The binder covers a mostly helical surface of a nucleotidyltransferase from Chroococcales, where aromatic side chains lie among polar ones. It is a nanobody of 118 residues.

Target sequence: MSTALDLSQEQWSSYKGAKLPAIQSDHERWQRGWQVAYFLAHLLREQFGATQVAVFGSLSNREDFDIYSDLDLIVWGIHPTRFYQAVAAVTAVSNEFEVDLVDGDTPPLHLSKSLSGALAI

Starting nanobody: QVQLVESGGGLVQAGGSLRLSCAASRSTSNFIIMGWYRQAPGKQRELVADIILETLMVYADSVKGRFTIARDNAKNTAYLQMNSLKPEDTAVYYCNAFEKGNLSGELWGQGTQVTVSS

Modelled complex:
Amino acid sequence: MSTALDLSQEQWSSYKGAKLPAIQSDHERWQRGWQVAYFLAHLLREQFGATQVAVFGSLSNREDFDIYSDLDLIVWGIHPTRFYQAVAAVTAVSNEFEVDLVDGDTPPLHLSKSLSGALAI
Amino acid sequence: QVQLVESGGGLVQAGGSLRLSCAASRSTSNFIIMGWYRQAPGKQRELVADIILETLMVYADSVKGRFTIARDNAKNTAYLQMNSLKPEDTAVYYCNAFEKGNLSGELWGQGTQVTVSS
């Protein structure tokens, strides 16, 4: 078991399990995305003082999630002087997923519809 | 070592109902995702339903409207209510879960047989 936040593509392939069918499905990628998102939420709380974290975008809506989908997170409570450090930390965790981290204390107005379906984690 | 234990399978006539349960062998485990897969003889294992947290559910098209997944996070237990069962639902049903804090923490149960007779 890997306890590190950094997983290689080989480790992710092994994690998916050799006992599953050989064809990797979008659903299995969606499940891995949720595991990574939950890992990131924990990291944001423990290392950056986040008070709330939520998932939005295609991860929160299975029908919109595909092999190109990013992980979209919104976070509150991170000190402004540390926000870019938090972005760097979350983008370094997985080679499989691009991560978009939104500052919930100053959310962009163009994301208001996407954020209406956010799921707290 | 945490194990998933399924119960509730059996033989039922078409149109009938069954409720499957899947519980962790230790109460200290915490799962992000719990779900059900099934495998009929000669076929590949397929998703039946997943539930993330208690609010985000995904169902295979073949079971939508007939099956309902729910979970009790305090007990680390998932339930699959299967209504209006059809012979095509005959399979071994497997519980699946993903542990919090363990990116390699996918777990599978031993499976429980569901047989739907006409």
């Amino acid at each position: 078991m890997s306890t590190a936040l950094d997983l290689s593509q080989e480790q992710w392939s092994s994690y998916k399990g050799a006992k599953l069918p050989a064809i990797q499905s979008d659903h299995e990628r969606w499940q891995r995305g949720w595991q990574v998102a939950y890992f990131l939420a924990h990291l944001l709380r423990e290392q950056f003082g986040a008070t709330q974290v939520a998932v939005f975008g295609s991860l929160s809506n299975r029908e919109d999630f595909d092999i190109y989908s990013d992980l979209d997170l919104i976070v509150w409570g991170i000190h402004p002087t540390r926000f870019y450090q938090a972005v760097a930390a979350v983008t370094a965790v997985s080679n499989e997923f691009e991560v978009d981290l939104v500052d919930g204390d100053t959310p962009p107005l163009h994301l208001s519809k996407s954020l209406s379906g956010a799921l707290a984690i | 070592q945490v194990q998933l234990v399924e119960s509730g399978g059996g033989l039922v006539q078409a149109g009938g109902s069954l409720r499957l349960s899947c519980a962790a062998s230790r109460s200290t485990s915490n799962f992000i995702i719990m779900g059900w897969y099934r495998q009929a003889p000669g076929k590949q294992r397929e998703l039946v339903a997943d539930i993330i947290l208690e609010t985000l559910m995904v169902y295979a098209d073949s079971v939508k409207g007939r099956f309902t997944i729910a979970r009790d996070n305090a007990k680390n237990t998932a339930y699959l209510q299967m209504n209006s069962l059809k012979p095509e639902d005959t399979a071994v049903y497997y519980c699946n879960a993903f542990e919090k804090g363990n990116l390699s923490g996918e777990l599978w149960g031993q499976g429980t047989q569901v047989t739907v007779s006409s």

Nothing here is measured: the structures are computed, and each mutation's effect is inferred from the predicted interface. Numbering runs sequentially along each chain, not by an antibody scheme. Mutations are always in the binder, and target residues are labelled as such. Each mutant is built on, and compared with, the current lead, initially the starting nanobody.

Would N96H be expected to bind better or worse than the current lead? Neither; it is predicted to be about the same. This CDR3 position only grazes target Q31 as either asparagine or histidine, though the pose shifts. The lead stays.

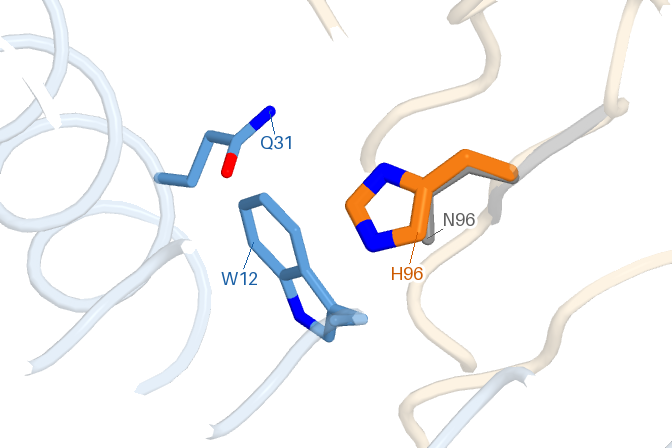
N96H near target Q31 and W12, with the old binder overlaid on the new pose, the old side chain gray, the new one orange and target residues blue. Only one of the repeated predictions is pictured each time, with dashes for its possible hydrogen bonds; only those that persist from model to model count as bonds in the text.

Does L56T/V58D/N102T retain, exceed or fall short of the lead's predicted binding? It falls short, and the model cannot place it reliably. In CDR2, L56 rests against target W30, W34 and L119, and V58 against target H27, W30 and R62. Polar replacements plausibly suit this aromatic patch poorly, though N102T in CDR3 is changed too.

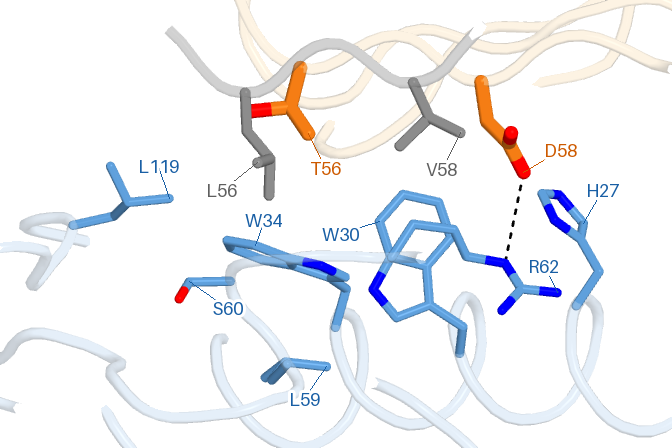
L56T and V58D with target H27, W30, W34, R62 and L119.

Is the modelled complex favored or disfavored by L56I/L103I? Neither, so the lead stays. I56 keeps leucine's contacts and adds target S60. In CDR3, I103 leaves target Q35, V36 and F39 for target L7 and W12, apparently trading one greasy resting place for another.

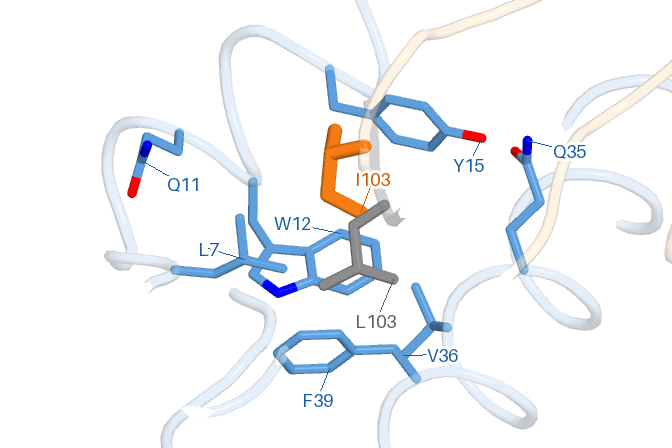
L103I with target L7, W12, Q35, V36 and F39.

Should L103W/S104Y bind worse than the lead? Yes, far worse by prediction, with no dependable pose. L103 lies against target Q35, V36 and F39, while S104 has no lasting contact. Adjacent large rings may be more than this stretch of CDR3 can accommodate.

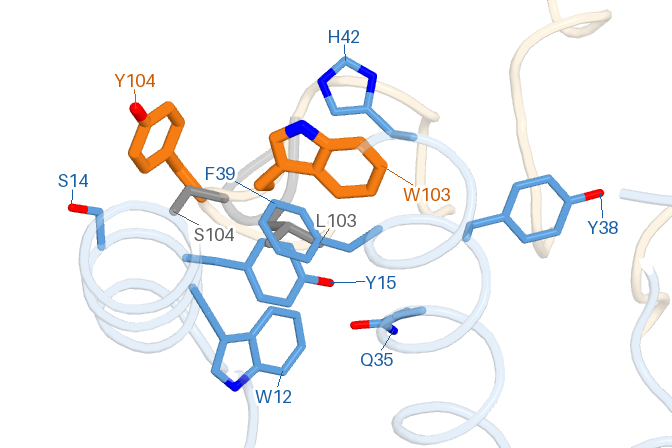
L103W and S104Y with target W12, Y15, Q35 and F39.

Is D50Y/G105I likely to bind better or worse? Predicted binding drops sharply, and the placement becomes uncertain. D50 in CDR2 hydrogen-bonds to target H27 and Q31, an arrangement bulky tyrosine probably cannot copy. G105 has no steady partner, but replacing it could also restrict CDR3.

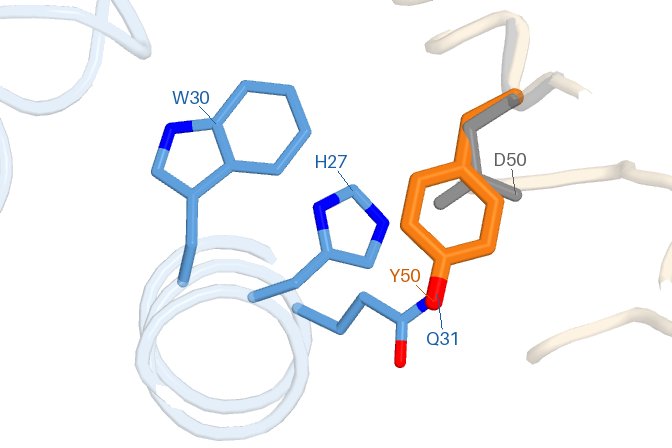
D50Y with target H27, W30 and Q31.

How does I52V compare with the lead? It exceeds it in predicted binding and becomes the current lead. Valine, a carbon smaller, still sits against target W30 and W34 from CDR2. The pose shifts and binder L56 loses target L119. The contacts do not explain the gain, though a smaller side chain may seat more comfortably.

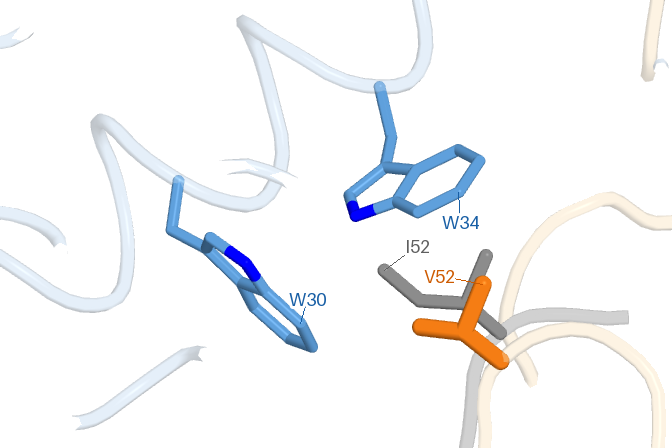
I52V with target W30 and W34.

Does the model favor complex formation with V52I/G105A/E106R? It strongly disfavors it. I52 meets the same tryptophans, A105 loses glycine's faint touch on target Q35, and R106 gains a hydrogen bond to target Q31 in a shifted pose. Undoing I52V probably contributes, and the new bond does not rescue the mutant.

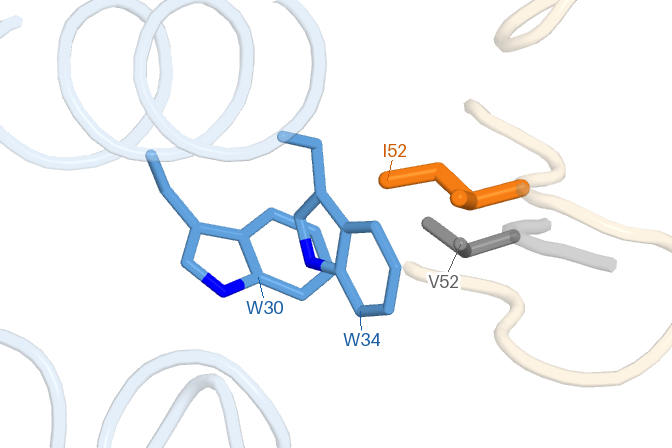
V52I with target W30 and W34.

Should we expect G101L/E106P to bind worse? No, it should bind better, and both CDR3 mutations are carried forward. G101 had no steady contact, whereas L101 lies against target Y38, F39 and H42. The pose shifts, and binder E99 gains a backbone hydrogen bond to target Q35. Covering those rings is the likely benefit, although P106, which has no steady partner, might help by stiffening the loop.

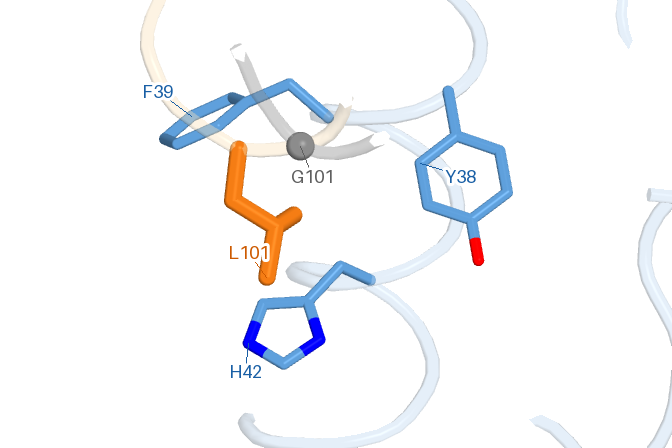
G101L with target Y38, F39 and H42.

Would L53V/L56Y/L101M be a better or worse binder to order? Worse, the model predicts. In a shifted pose, V53 settles against target Y38, and Y56 hydrogen-bonds to the backbone of target R62 but gives up target W34. M101 keeps only target H42. The lost aromatic contacts may outweigh the gains.

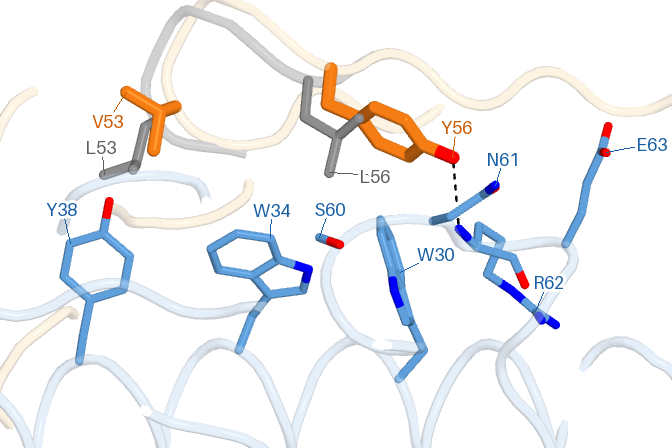
L53V and L56Y with target W30, W34, Y38 and R62.

Does V52F/F98T/L103G match the lead's predicted binding? It falls far short, without a trustworthy pose. It puts a ring where valine meets target W30 and W34, removes the CDR3 ring lying on target Q31 and Q35, and strips away the side chain of L103. Any of these could be responsible.

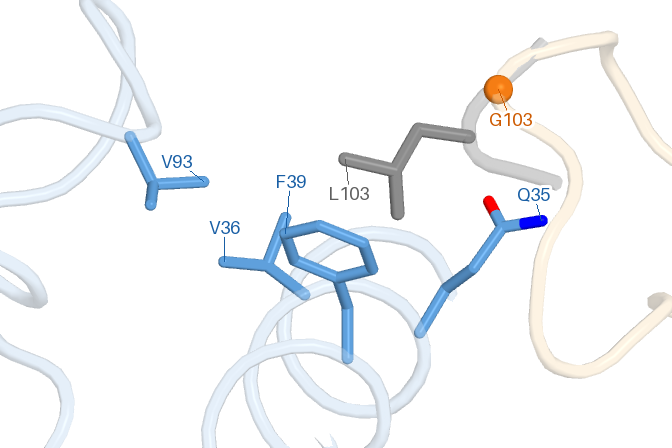
L103G with target Q35, V36 and F39.

Is the computed complex favored or disfavored by N102T? Neither, and the lead is unchanged. The hydrogen bond to target Q35 persists, as one expects of a bond made through the backbone. Binder S104 gains a backbone bond to that glutamine too, while L103 loses contact with it and L101 loses target F39.

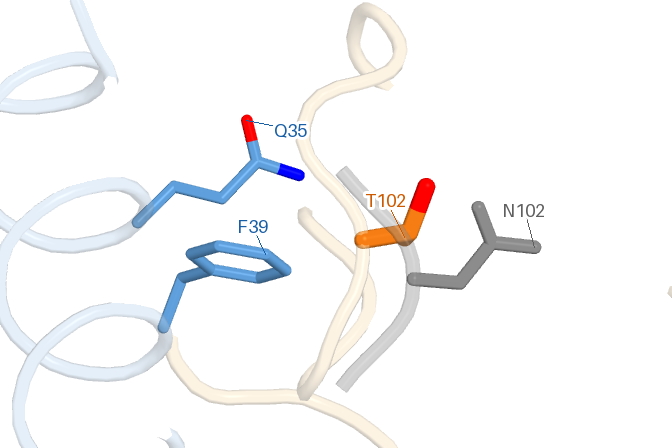
N102T with target Q35 and F39.

Should D50L bind worse than the lead? Yes, according to the prediction. Leucine leans on target W30 and Q31 but cannot form aspartate's hydrogen bonds to target H27 and Q31. The pose shifts and binder V58 loses target H27. New contacts from binder I33 and N96 apparently fail to compensate, suggesting that this spot wants a polar partner.

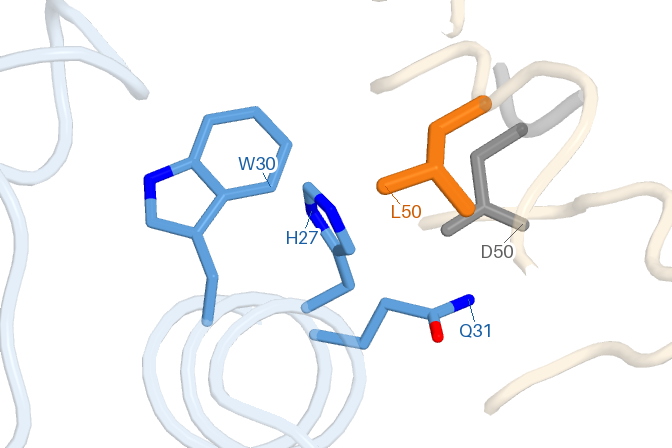
D50L with target H27, W30 and Q31.

Does F98L raise or lower predicted binding? It lowers it. Leucine still touches target Q31 and Q35, but binder E99 loses its backbone bond and L101 slips off target Y38 and F39, despite gains elsewhere. The flat ring may help hold CDR3 against the helix.

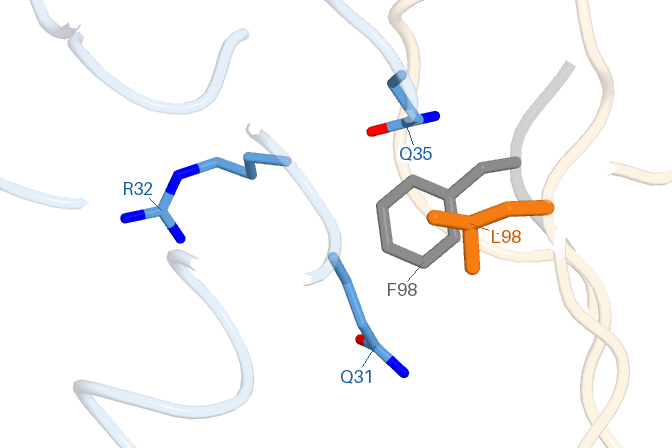
F98L with target Q31, R32 and Q35.

Does I32V/F98T retain, exceed or fall short of the lead's modelled binding? It falls well short. In CDR1, V32 keeps target W34 and Y38 but no longer reaches target Q35. T98 loses target Q31, and binder L101 loses target Y38. Shrinking both side chains probably leaves the glutamines poorly covered.

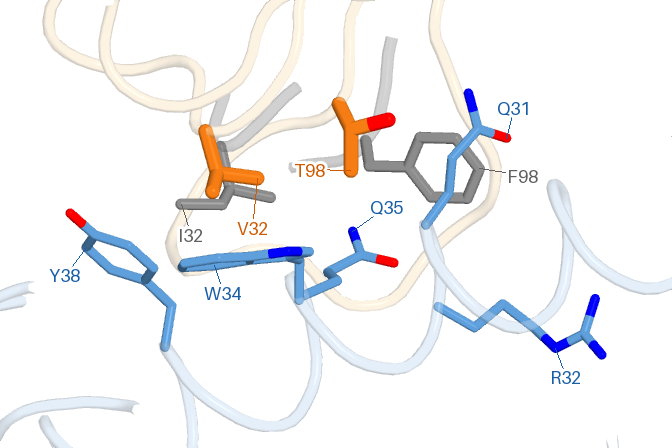
I32V and F98T with target Q31, W34, Q35 and Y38.

Does I32V alone favor or disfavor the complex? Neither; predicted binding is about the same, and the lead stays. Contact with target Q35 is again lost, while binder I33 picks up target W34 and L53 picks up target Y38. This points to F98T as the main cause of the previous drop.

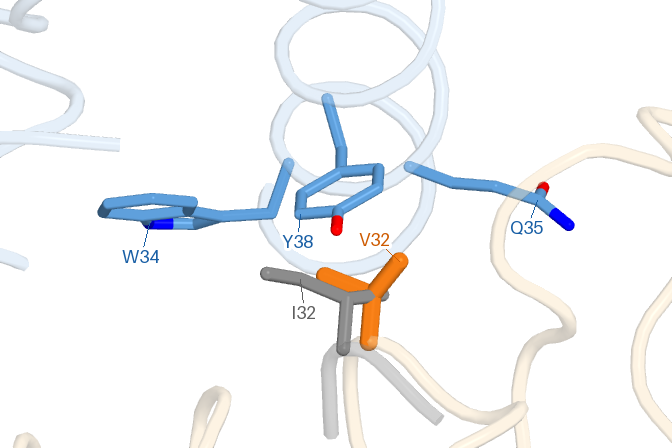
I32V with target W34, Q35 and Y38.

Is V52P/F98V/L101F expected to bind worse? Yes, much worse. The pose shifts, P52 loses target W34, F101 loses target F39, and binder L56 comes off target W30. V98 still reaches target Q31 and Q35, but without a ring. With several contact positions altered, the loss cannot be assigned to one.

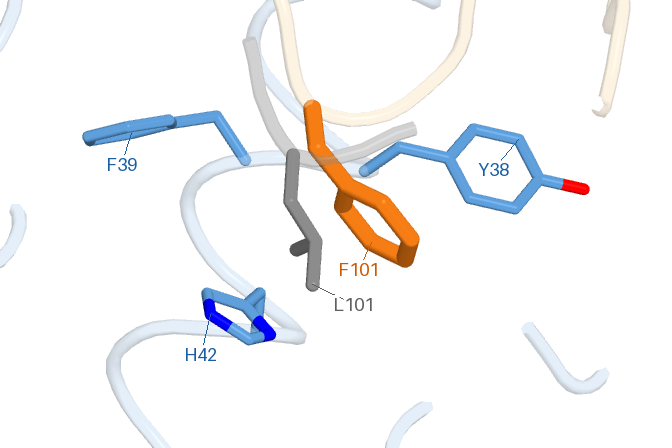
L101F with target Y38, F39 and H42.

Would L56F bind better or worse? Predicted binding drops. Phenylalanine keeps target W30 and W34 and adds target L119, and the shifted pose brings binder framework residue R45 into a salt bridge with target E28. These contacts do not explain the decline, but they show that added contacts need not help.

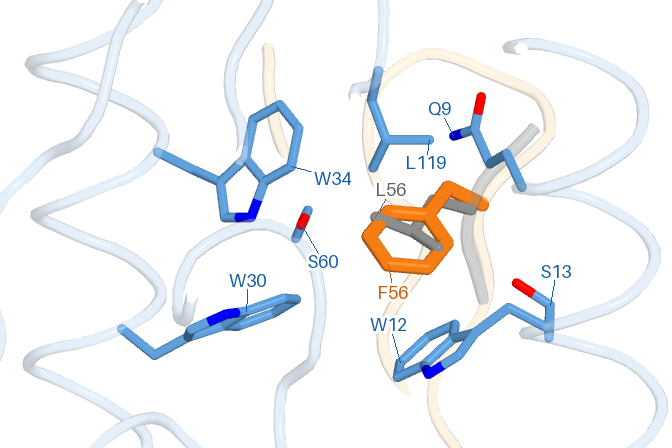
L56F with target W30, W34, S60 and L119.

Can F98I retain the lead's computed binding? No, it falls short. Isoleucine still meets target Q31 and Q35, but as the pose shifts, binder V58 loses target H27 and L103 loses target F39, while L56 gains target S60. As with leucine, greasiness alone seems a poor substitute for a ring.

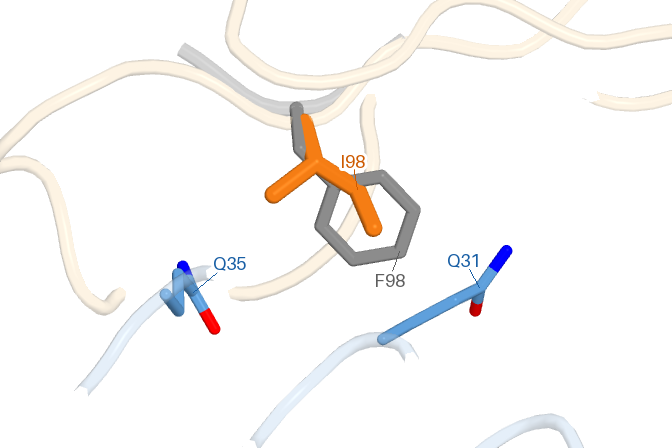
F98I with target Q31 and Q35.

Is the modelled complex favored or disfavored by I32L/N96H/F98Y? Favored, and this mutant becomes the lead. L32 keeps target W34, Q35 and Y38, and H96 still only brushes target Q31. Y98 keeps a ring on target Q31 and Q35 and adds a hydrogen bond to the former. The backbone bond to target Q35 passes from binder E99 to S104, and L56 gains target S60. Tyrosine's bond is a plausible reason for the improvement, but F98Y is never tested alone.

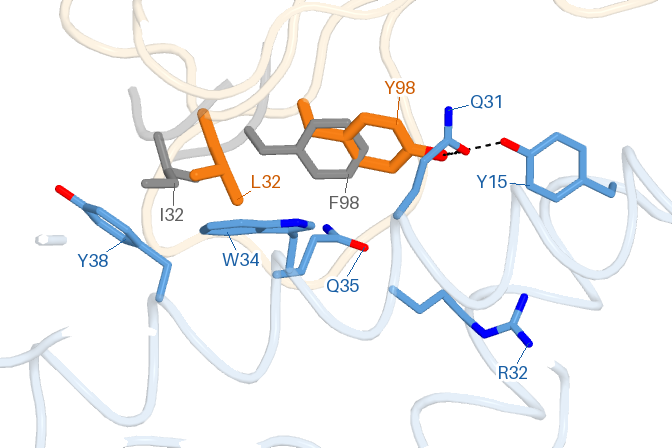
I32L and F98Y with target Q31, W34, Q35 and Y38.

The best design overall is therefore I32L/I52V/N96H/F98Y/G101L/E106P, with a confidently modelled interface and far better predicted binding than the start.

Final nanobody: QVQLVESGGGLVQAGGSLRLSCAASRSTSNFLIMGWYRQAPGKQRELVADIVLETLMVYADSVKGRFTIARDNAKNTAYLQMNSLKPEDTAVYYCHAYEKLNLSGPLWGQGTQVTVSS

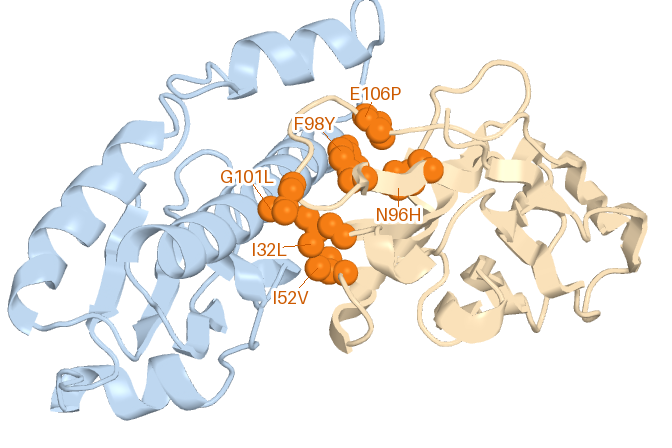
The whole final complex, with the target pale blue, the binder pale orange and side chains that differ from the start as orange spheres.

What does this target want from a binder? The predictions favor aliphatic side chains against its aromatic residues: valine at binder position 52 and leucine at 56 on target W30 and W34, an aliphatic residue at 32 on target W34 and Y38, and leucine at 101 across target Y38, F39 and H42. Binder V58 and L103 add further cover.

The polar part of the helix calls for hydrogen bonds. Binder D50 pairs with target H27 and Q31, framework Y37 also bonds to that glutamine, and the CDR3 backbone engages target Q35. At binder position 98, the predictions favor an aromatic ring over both glutamines, with tyrosine in the best design.

Binder positions 96 and 102 tolerate the substitutions tried. The predictions argue against a hydrophobic replacement for D50, losing the ring at 98, or putting a ring at 56, and they advise caution with large changes at 52 and 103.